Side-chain swaps in a helical minibinder against a plant BLOC-1-related protein

A phenylalanine, one helical turn from a second, is the most distinctive residue of the site studied here. The target is a BLOC-1-related complex subunit 6 C-terminal helix domain-containing protein from Brassicaceae, and the binder has 94 residues. All structures and binding effects are computed, not measured.

Target sequence: MEAGAKVDVDRPVDEDSSAATDSVQDYGGRSEPSSLNQAEILRTLATVEKDSQAIAESFSSLFVSLRSTLSEATGSSVDHMSCFGDAAGRLQETALDAATKGNRYINSCLRLNEEIKGVENLAARLKHLRRNVDVLDTAVNKLLRPP

Starting binder sequence: PSDDDDDDIDDLRKLKKAIELIQLILDRLQKIIDKIKKSDDPETILKKFDELDRWSELLAEVVEIARTGDFSRLDEARDKYDRILDEFDDDDDN

Predicted complex (target, then binder):
């Protein structure tokens, strides 16, 4: 009796992380002092590049979110004015519609304020990046000017 | 003082120039962030975020130039710096 063998005895090791391969990259760090300084500069540059790319991606994401929120807030204000301008014969219905659109406008402005808080977090990350760049600058200056 | 020092020194000087450009871009980013924090006008904030996006993209480019040592791109990156500065300088109080 050899029924349809839907045999999936293969162990799915899909979640196996290759962390060991990624963590052992820098082998030749035992060079002369000038070579050691160059390796330190290259390592610091790699960290600065990673952080600057993350910051740039964060600003782009924040910009898209803020632009969307601002466009919604601006559109709600224009709709409110247009609704009010059409109110000549239906004041009660227009007033309710204007109040509803006004609430959307206020909620969009509150969201804008929350998105601006993200700028403060990015400013802190930018200060950290600047410290790393200043360390790099100091290391390069020592290599250019003998003490 | 040797002939090997000339090539290493030249690369270090180019790296120094890239670091200086990075520092200039970080200064622009900080100024714009400070203006965003003080502004309550949504259209001004949106324009400042557009400027932030341009500077942060250039920052990542110059850091890549410095990391890879592809300094042939540094003059073009400096030209981009000047173009961004000119493009947004009309709105700047500097």
């Amino acid at each position: 009796m050899e029924a349809g063998a839907k045999v999936d005895v293969d162990r799915p090791v899909d979640e196996d992380s290759s962390a060991a391969t990624d963590s052992v990259q820098d082998y030749g760090g035992r060079s002369e002092p000038s070579s050691l300084n160059q390796a330190e500069i290259l390592r610091t540059l790699a960290t600065v590049e990673k952080d600057s790319q993350a910051i740039a991606e964060s600003f782009s994401s924040l910009f898209v979110s803020l632009r969307s929120t601002l466009s919604e807030a601006t559109g709600s204000s224009v709709d409110h004015m247009s609704c009010f301008g059409d109110a000549a014969g239906r004041l009660q219905e227009t007033a309710l519609d204007a109040a509803t659109k006004g609430n959307r406008y206020i909620n969009s402005c509150l969201r804008l304020n929350e998105e601006i808080k993200g700028v403060e977090n990015l400013a802190a990350r930018l200060k950290h990046l600047r410290r790393n760049v200043d360390v790099l600058d100091t290391a390069v200056n020592k290599l250019l000017r003998p003490p | 003082p040797s002939d090997d020092d000339d090539d290493d020194i030249d690369d270090l000087r180019k790296l120094k120039k890239a670091i200086e450009l990075i520092q200039l871009i970080l200064d622009r980013l900080q100024k714009i962030i400070d203006k965003i924090k003080k502004s309550d006008d949504p259209e001004t904030i949106l324009k400042k975020f557009d400027e932030l996006d341009r500077w942060s993209e250039l920052l990542a480019e110059v850091v890549e130039i410095a990391r890879t040592g592809d300094f042939s791109r540094l003059d073009e990156a400096r030209d981009k710096y000047d173009r961004i500065l000119d493009e947004f300088d009309d709105d700047d109080d500097n």

That phenylalanine is the target's Phe63, and its neighbour is Phe59. The binder's second helix lies along the target helix that carries them, while its first follows a target stretch from about Val119 to Leu144, where hydrophobic and charged side chains alternate. Every swap is made in the binder. Each mutant is built from and compared with the reference, the best design so far, which is initially the starting binder.

1. The Phe49→Gln, Ala60→Phe mutant probably binds about as well as the reference. Phe49 rests against the target's Leu62, Phe63, Leu66 and Val119, whereas glutamine keeps only Phe63 and adds a hydrogen bond to the target's Arg67. Phe60 merely trades a graze of target Ser52 for one of Gln53. New packing elsewhere, including binder Leu46 on target Leu66, may offset the lost ring. Neither swap is kept.

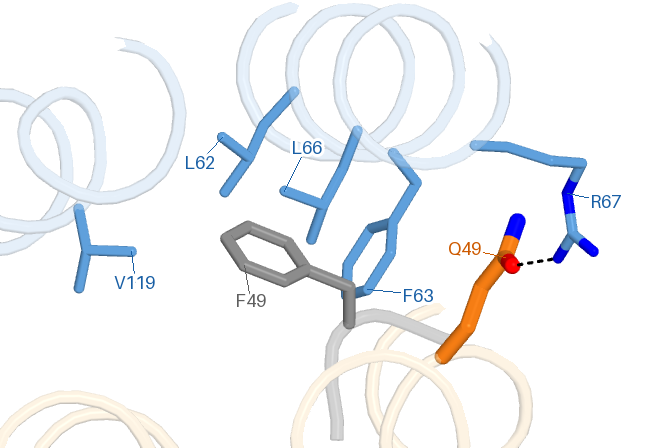
Phe49→Gln near target Leu62, Phe63, Leu66, Arg67 and Val119, with the old side chain gray, the new one orange and the target's residues blue. In every panel, a dashed line is a polar contact in that particular model; the discussion ignores those that don't recur across predictions.

2. If Asp27→Tyr and Ala66→Tyr are made, predicted binding weakens. Asp27 forms a salt bridge with target Arg130, which neutral tyrosine cannot reproduce, and Ala66 sits just within reach of target Leu45. Lost charge pairing or added bulk could be responsible, but the mutant cannot be placed reliably on the target. It is set aside.

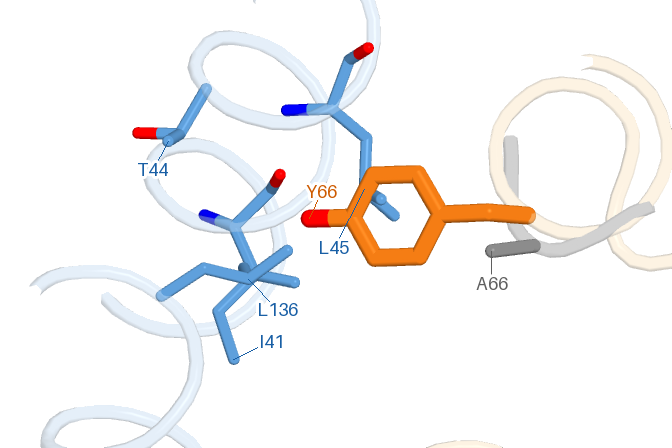
Ala66→Tyr, laid onto the earlier design's pose, near target Ile41, Thr44, Leu45 and Leu136.

3. Ile33→Trp is expected to weaken the complex and is not kept. Ile33, in the first helix, nestles among the target's Phe59, Val119 and Ala123, bridging both target helices. The mutant's placement is uncertain, but a reasonable inference is that this spot suits a compact hydrophobic side chain and lacks room for an indole.

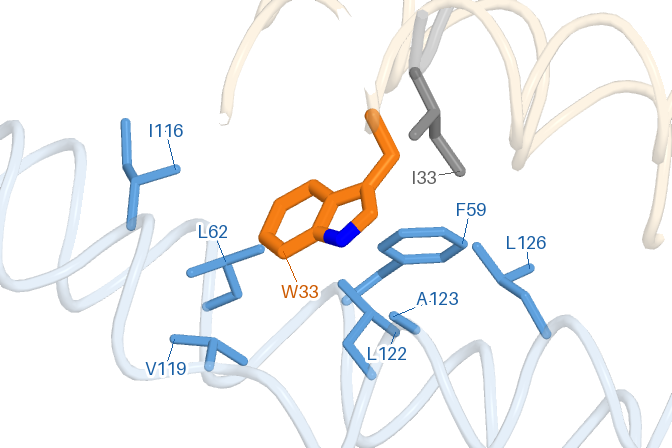
Ile33→Trp among target Phe59, Val119, Leu122, Ala123 and Leu126.

4. Swap in Leu29→Gly, Asp50→Asn, Glu64→Trp and Ala66→Glu, and the result is a weaker predicted binder. In the reference, Leu29 meets target Leu126 and Asp50 meets Phe63, while Glu64 and Ala66 lie at the margin. Glycine removes a hydrophobic contact and tends to destabilize helices, making it one suspect among four. No dependable bound model emerges, and the reference stands.

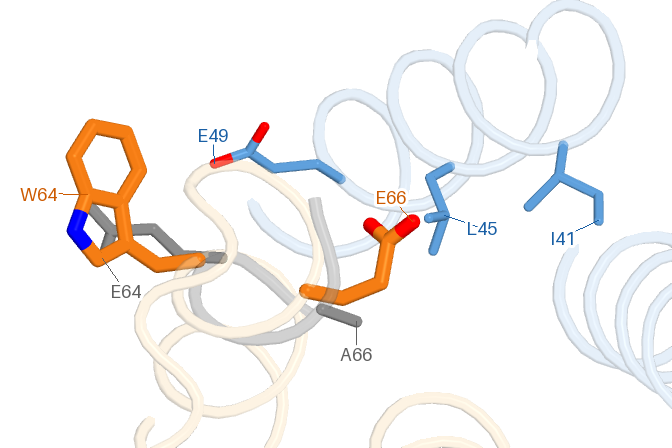
Ala66→Glu and Glu64→Trp, laid onto the earlier design's pose, near target Ile41, Leu45 and Glu49.

5. Predicted binding after Leu26→Phe, Ile45→Val, Leu59→Ile and Glu64→Met is weaker. Leu26 fits against the target's Leu129, Arg130 and Val133, and Leu59 against Ser52. Ile45 and Glu64 only brush the target. A ring at position 26 may crowd its neighbours, or branching at 59 may alter the fit, but the new contacts are unresolved. All four swaps are dropped.

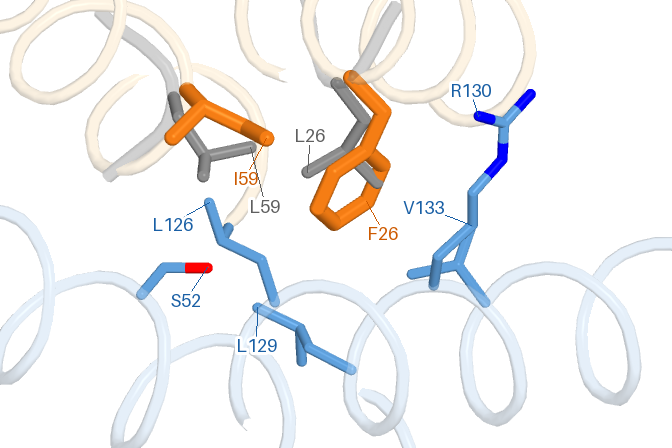
Leu26→Phe and Leu59→Ile near target Ser52, Leu126, Leu129, Arg130 and Val133.

6. The Asp86→Glu mutant probably binds about equally well. This position is in the binder's third helix, and neither side chain makes lasting contact with the target. The charge is also conserved, so the reference stays as it is.

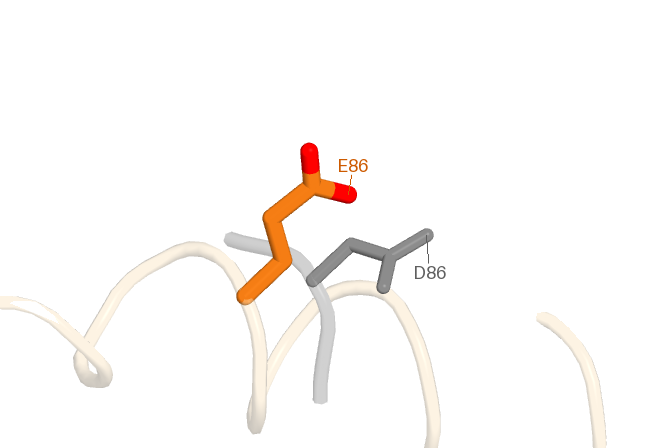
Asp86→Glu, with no target residue close enough to be drawn.

7. If Glu64→Asp is made, predicted binding stays about level. Glu64 skims the target's Glu49, and the shorter aspartate still puts a negative charge near it. One acid apparently serves much like the other at this edge, and the swap is not adopted.

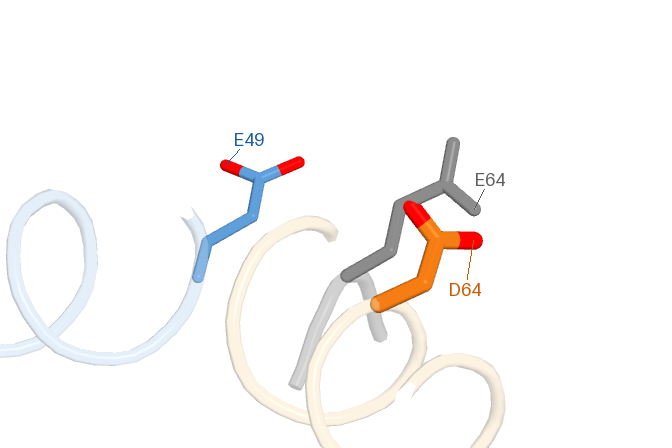
Glu64→Asp beside target Glu49.

8. Phe49→Ala is expected to strengthen the complex, and this mutant becomes the reference. Alanine retains the contact with target Phe63 but gives up Leu62, Leu66 and Val119, so the contacts alone do not explain the gain. Together with the glutamine in mutant 1, the result suggests that the ring is dispensable. A small, helix-favoring residue may let the surrounding side chains settle more comfortably.

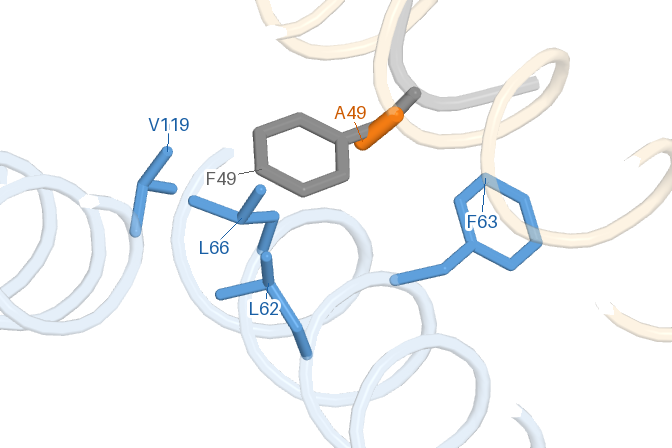
Phe49→Ala near target Leu62, Phe63, Leu66 and Val119.

9. Swap in Glu43→Tyr and Ala66→Val, and the binder is predicted to bind more weakly, so neither is retained. Glu43 lightly touches the target's Leu70 and Thr74, and Ala66 its Leu45. The mutant's position on the target is unclear. Mutants 2 and 4 also enlarge Ala66, which hints at limited room there, although that swap never occurs alone.

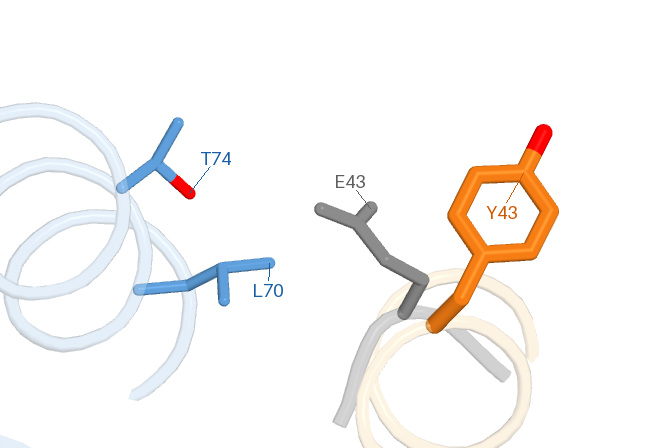
Glu43→Tyr, laid onto the earlier design's pose, near target Leu70 and Thr74.

10. Predicted binding after Lys16→Tyr is much weaker, and the swap is rejected. Lys16, in the first helix, forms a salt bridge with target Asp137, donates a hydrogen bond to Asn141 and lays its carbon chain on Leu144. Although no trustworthy model of the mutant complex is obtained, a rigid, neutral ring seems a poor substitute for a long, flexible, positively charged side chain here.

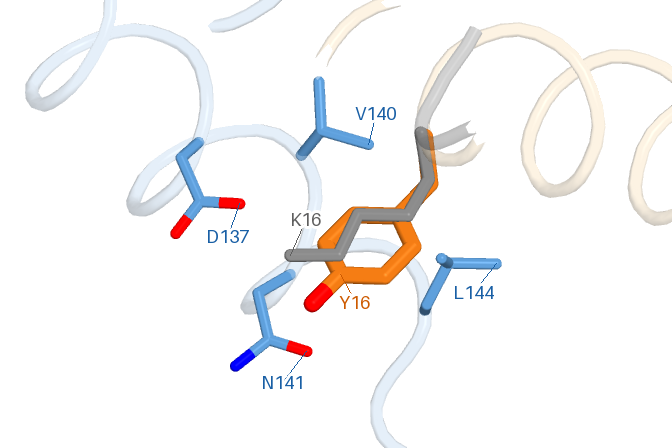
Lys16→Tyr near target Asp137, Val140, Asn141 and Leu144.

11. The mutant combining Ile22→Phe, Gln30→Glu, Ile33→Asp and Glu64→Thr probably binds far worse and is discarded. Ile22 normally contacts target Val133, while Gln30 and Glu64 touch the target only faintly. Aspartate at 33 would put a charge into the nonpolar patch of target Phe59, Val119 and Ala123. That is a plausible cause, but the swap is not isolated and the binding geometry is uncertain.

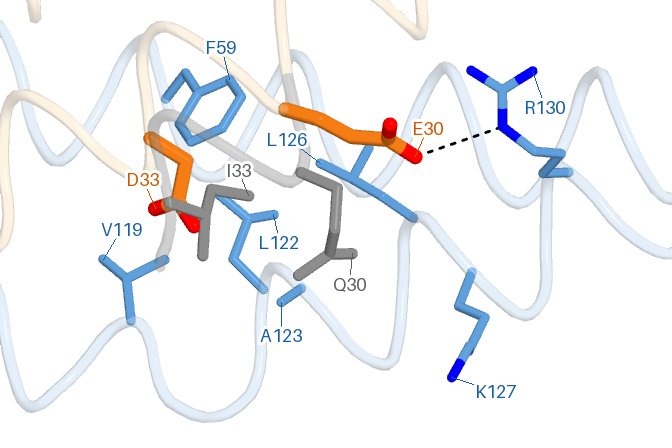
Ile33→Asp and Gln30→Glu near target Phe59, Val119, Ala123, Leu126 and Lys127.

12. If Ile9→Phe is made, the binder is predicted to bind about as well as before. Ile9 just reaches target Leu144, and phenylalanine makes fuller contact with it. Extra packing at this end of the interface evidently adds little, and Ile9 stays.

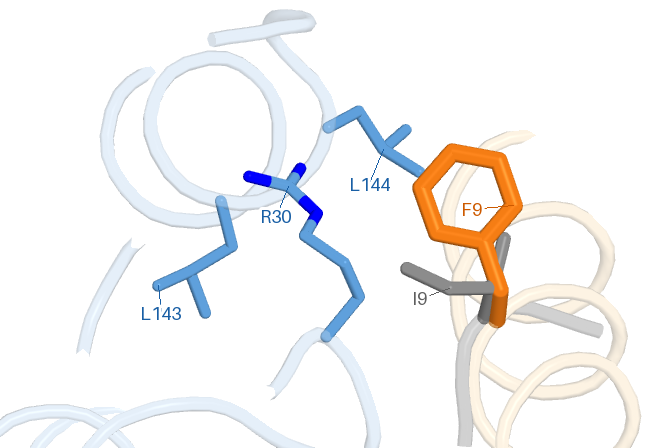
Ile9→Phe near the target's Arg30, Leu143 and Leu144.

13. Leu12→Ala, Gln23→Lys, Arg67→Lys and Glu76→Ala together are expected to weaken the complex. Leu12 covers target Leu143 and Leu144, and Gln23 lies on Arg130 and Val133 while hydrogen-bonding to Asp134. The binder's Arg67 contacts target Leu45 and Ala46 and forms a salt bridge with Glu49; Glu76 has no stable partner on the target. Shortening residues 12 and 67 could cost packing at both ends of the interface, though the mutant's contacts cannot be established. The reference is unchanged.

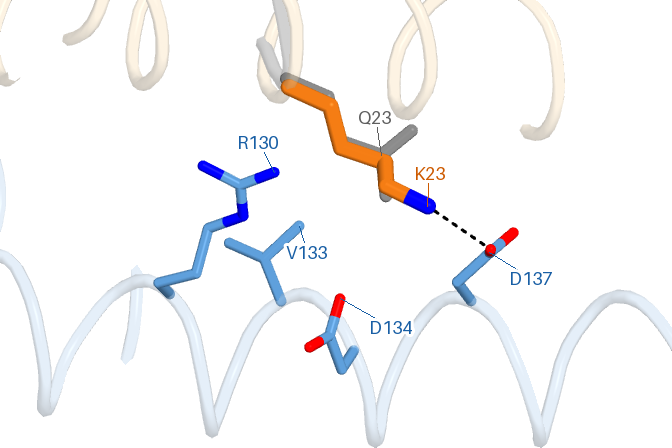
Gln23→Lys near target Arg130, Val133, Asp134 and Asp137.

14. Swap in Thr68→Leu, and predicted binding is much like that of the reference. Neither residue engages the target consistently, so the added hydrophobic surface appears to go unused. The swap is not carried forward.

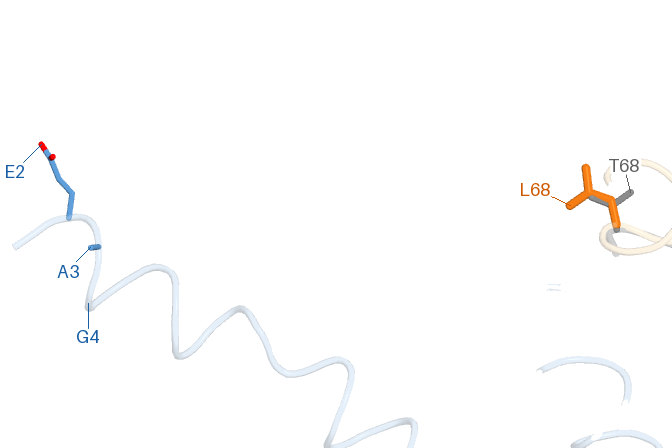
Thr68→Leu with target Glu2, Ala3 and Gly4.

15. Predicted binding after Arg13→Lys and Lys16→Arg is about the same, and neither swap is kept. Lys13 leans more fully on target Leu144 than Arg13 does. Arg16 preserves the Asn141 hydrogen bond and Leu144 packing but loses the salt bridge with Asp137. Unless Lys13 compensates, that bridge is not essential, and the tyrosine in mutant 10 presumably disturbs more than this one interaction.

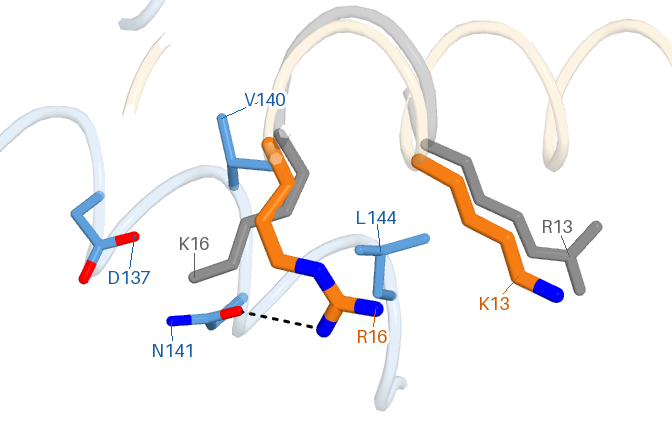
Lys16→Arg and Arg13→Lys near target Asp137, Val140, Asn141 and Leu144.

16. The Gln30→Leu, Asp50→Glu mutant probably binds far better, and it becomes the reference. Gln30 only grazes target Leu126 and Lys127, whereas leucine packs against both and against Ala123. This extends the hydrophobic strip formed by the binder's Leu26, Leu29 and Ile33. Glu50 contacts target Phe63 as Asp50 does. The new contacts point to Leu30 as the likelier contributor, but neither swap is tested alone.

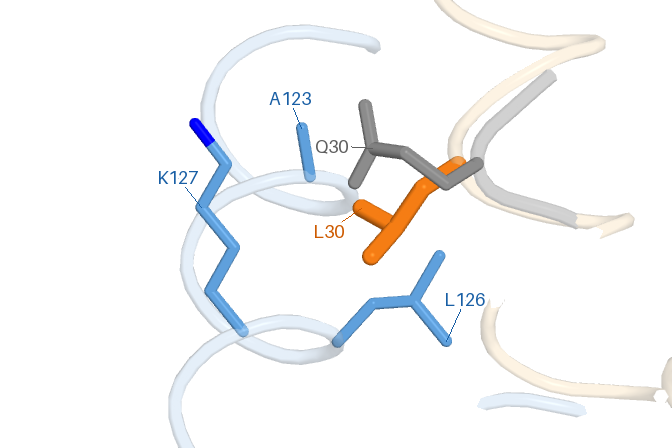
Gln30→Leu near target Ala123, Leu126 and Lys127.

17. If Gln23→Lys, Leu26→Ile, Asp53→Ser and Glu57→Gln are made, predicted binding improves, and all four enter the reference. Lys23 exchanges the hydrogen bond to target Asp134 for a salt bridge with Asp137, and it still lies on Val133 and Arg130 despite the latter's like charge. Ile26 keeps target Leu129 and Arg130 but loses Val133. Ser53 touches target Phe59, Ser60 and Phe63 lightly where aspartate rests on Ser60, and position 57 still skims target Ala56. The new salt bridge or the removal of two acids may help. Lys23 also occurs in mutant 13, so its value may depend on the accompanying swaps.

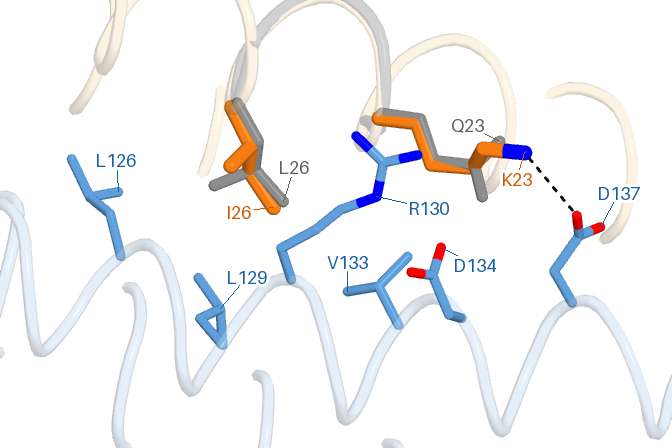
Gln23→Lys and Leu26→Ile near target Leu129, Arg130, Val133, Asp134 and Asp137.

18. Lys37→Leu with Ser56→Ala is expected to weaken the complex, and the pair is not kept. Position 37 still contacts target Glu120, and position 56 still contacts the target's Ala56 and Phe59, so the contacts do not account for the loss. Removing a positive charge beside Glu120 is one possibility, and losing the serine hydroxyl is another.

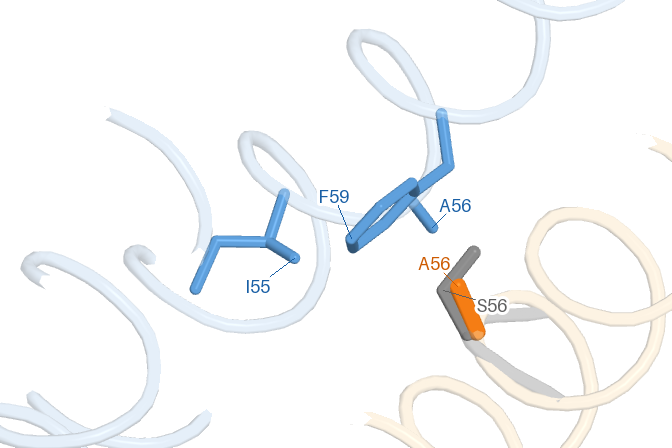
Ser56→Ala near the target's Ile55, Ala56 and Phe59.

The best design overall is mutant 17, which is predicted to bind far better than the starting binder and has a confidently modelled interface. It carries Gln23→Lys, Leu26→Ile, Gln30→Leu, Phe49→Ala, Asp50→Glu, Asp53→Ser and Glu57→Gln.

Final binder sequence: PSDDDDDDIDDLRKLKKAIELIKLIIDRLLKIIDKIKKSDDPETILKKAEELSRWSQLLAEVVEIARTGDFSRLDEARDKYDRILDEFDDDDDN

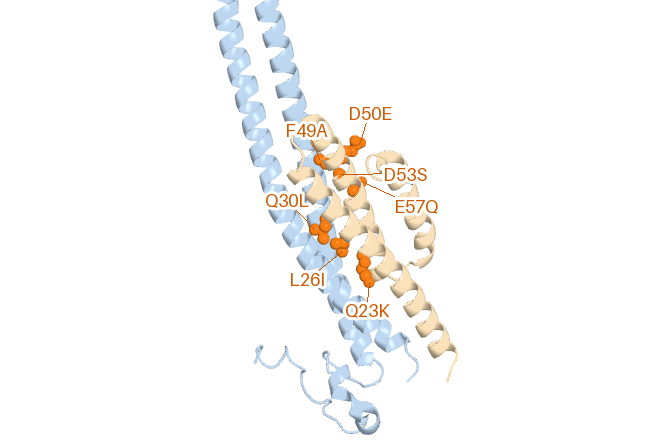
The whole final complex, with the target pale blue, the binder pale orange and side chains that differ from the start shown as orange spheres.

Against this target, the predictions favor a continuous aliphatic face on the binder's first helix. Leu12, Leu15, Ile19, Ile22, Ile26, Leu29, Leu30 and Ile33 cover the target from Leu144 back to Val119, with Ile33 also reaching Phe59. Long positive side chains at binder positions 16 and 23 suit the area around target Asp137 and Asn141, and binder Asp27 pairs with Arg130. On the second helix, the predictions favor alanine at 49, flanked by Leu46 and Glu50 against target Phe63. Binder Leu52, Leu59 and Val63 continue the packing, and the binder's Arg67 pairs with target Glu49.

The clearest things to avoid are tyrosine at binder position 16 and tryptophan at 33. Combined swaps also argue, less firmly, against a charge at 33, a larger residue at 66, and replacing Lys37 and Ser56 together with nonpolar residues. The swaps tried at peripheral positions 9, 68 and 86 bring no predicted benefit.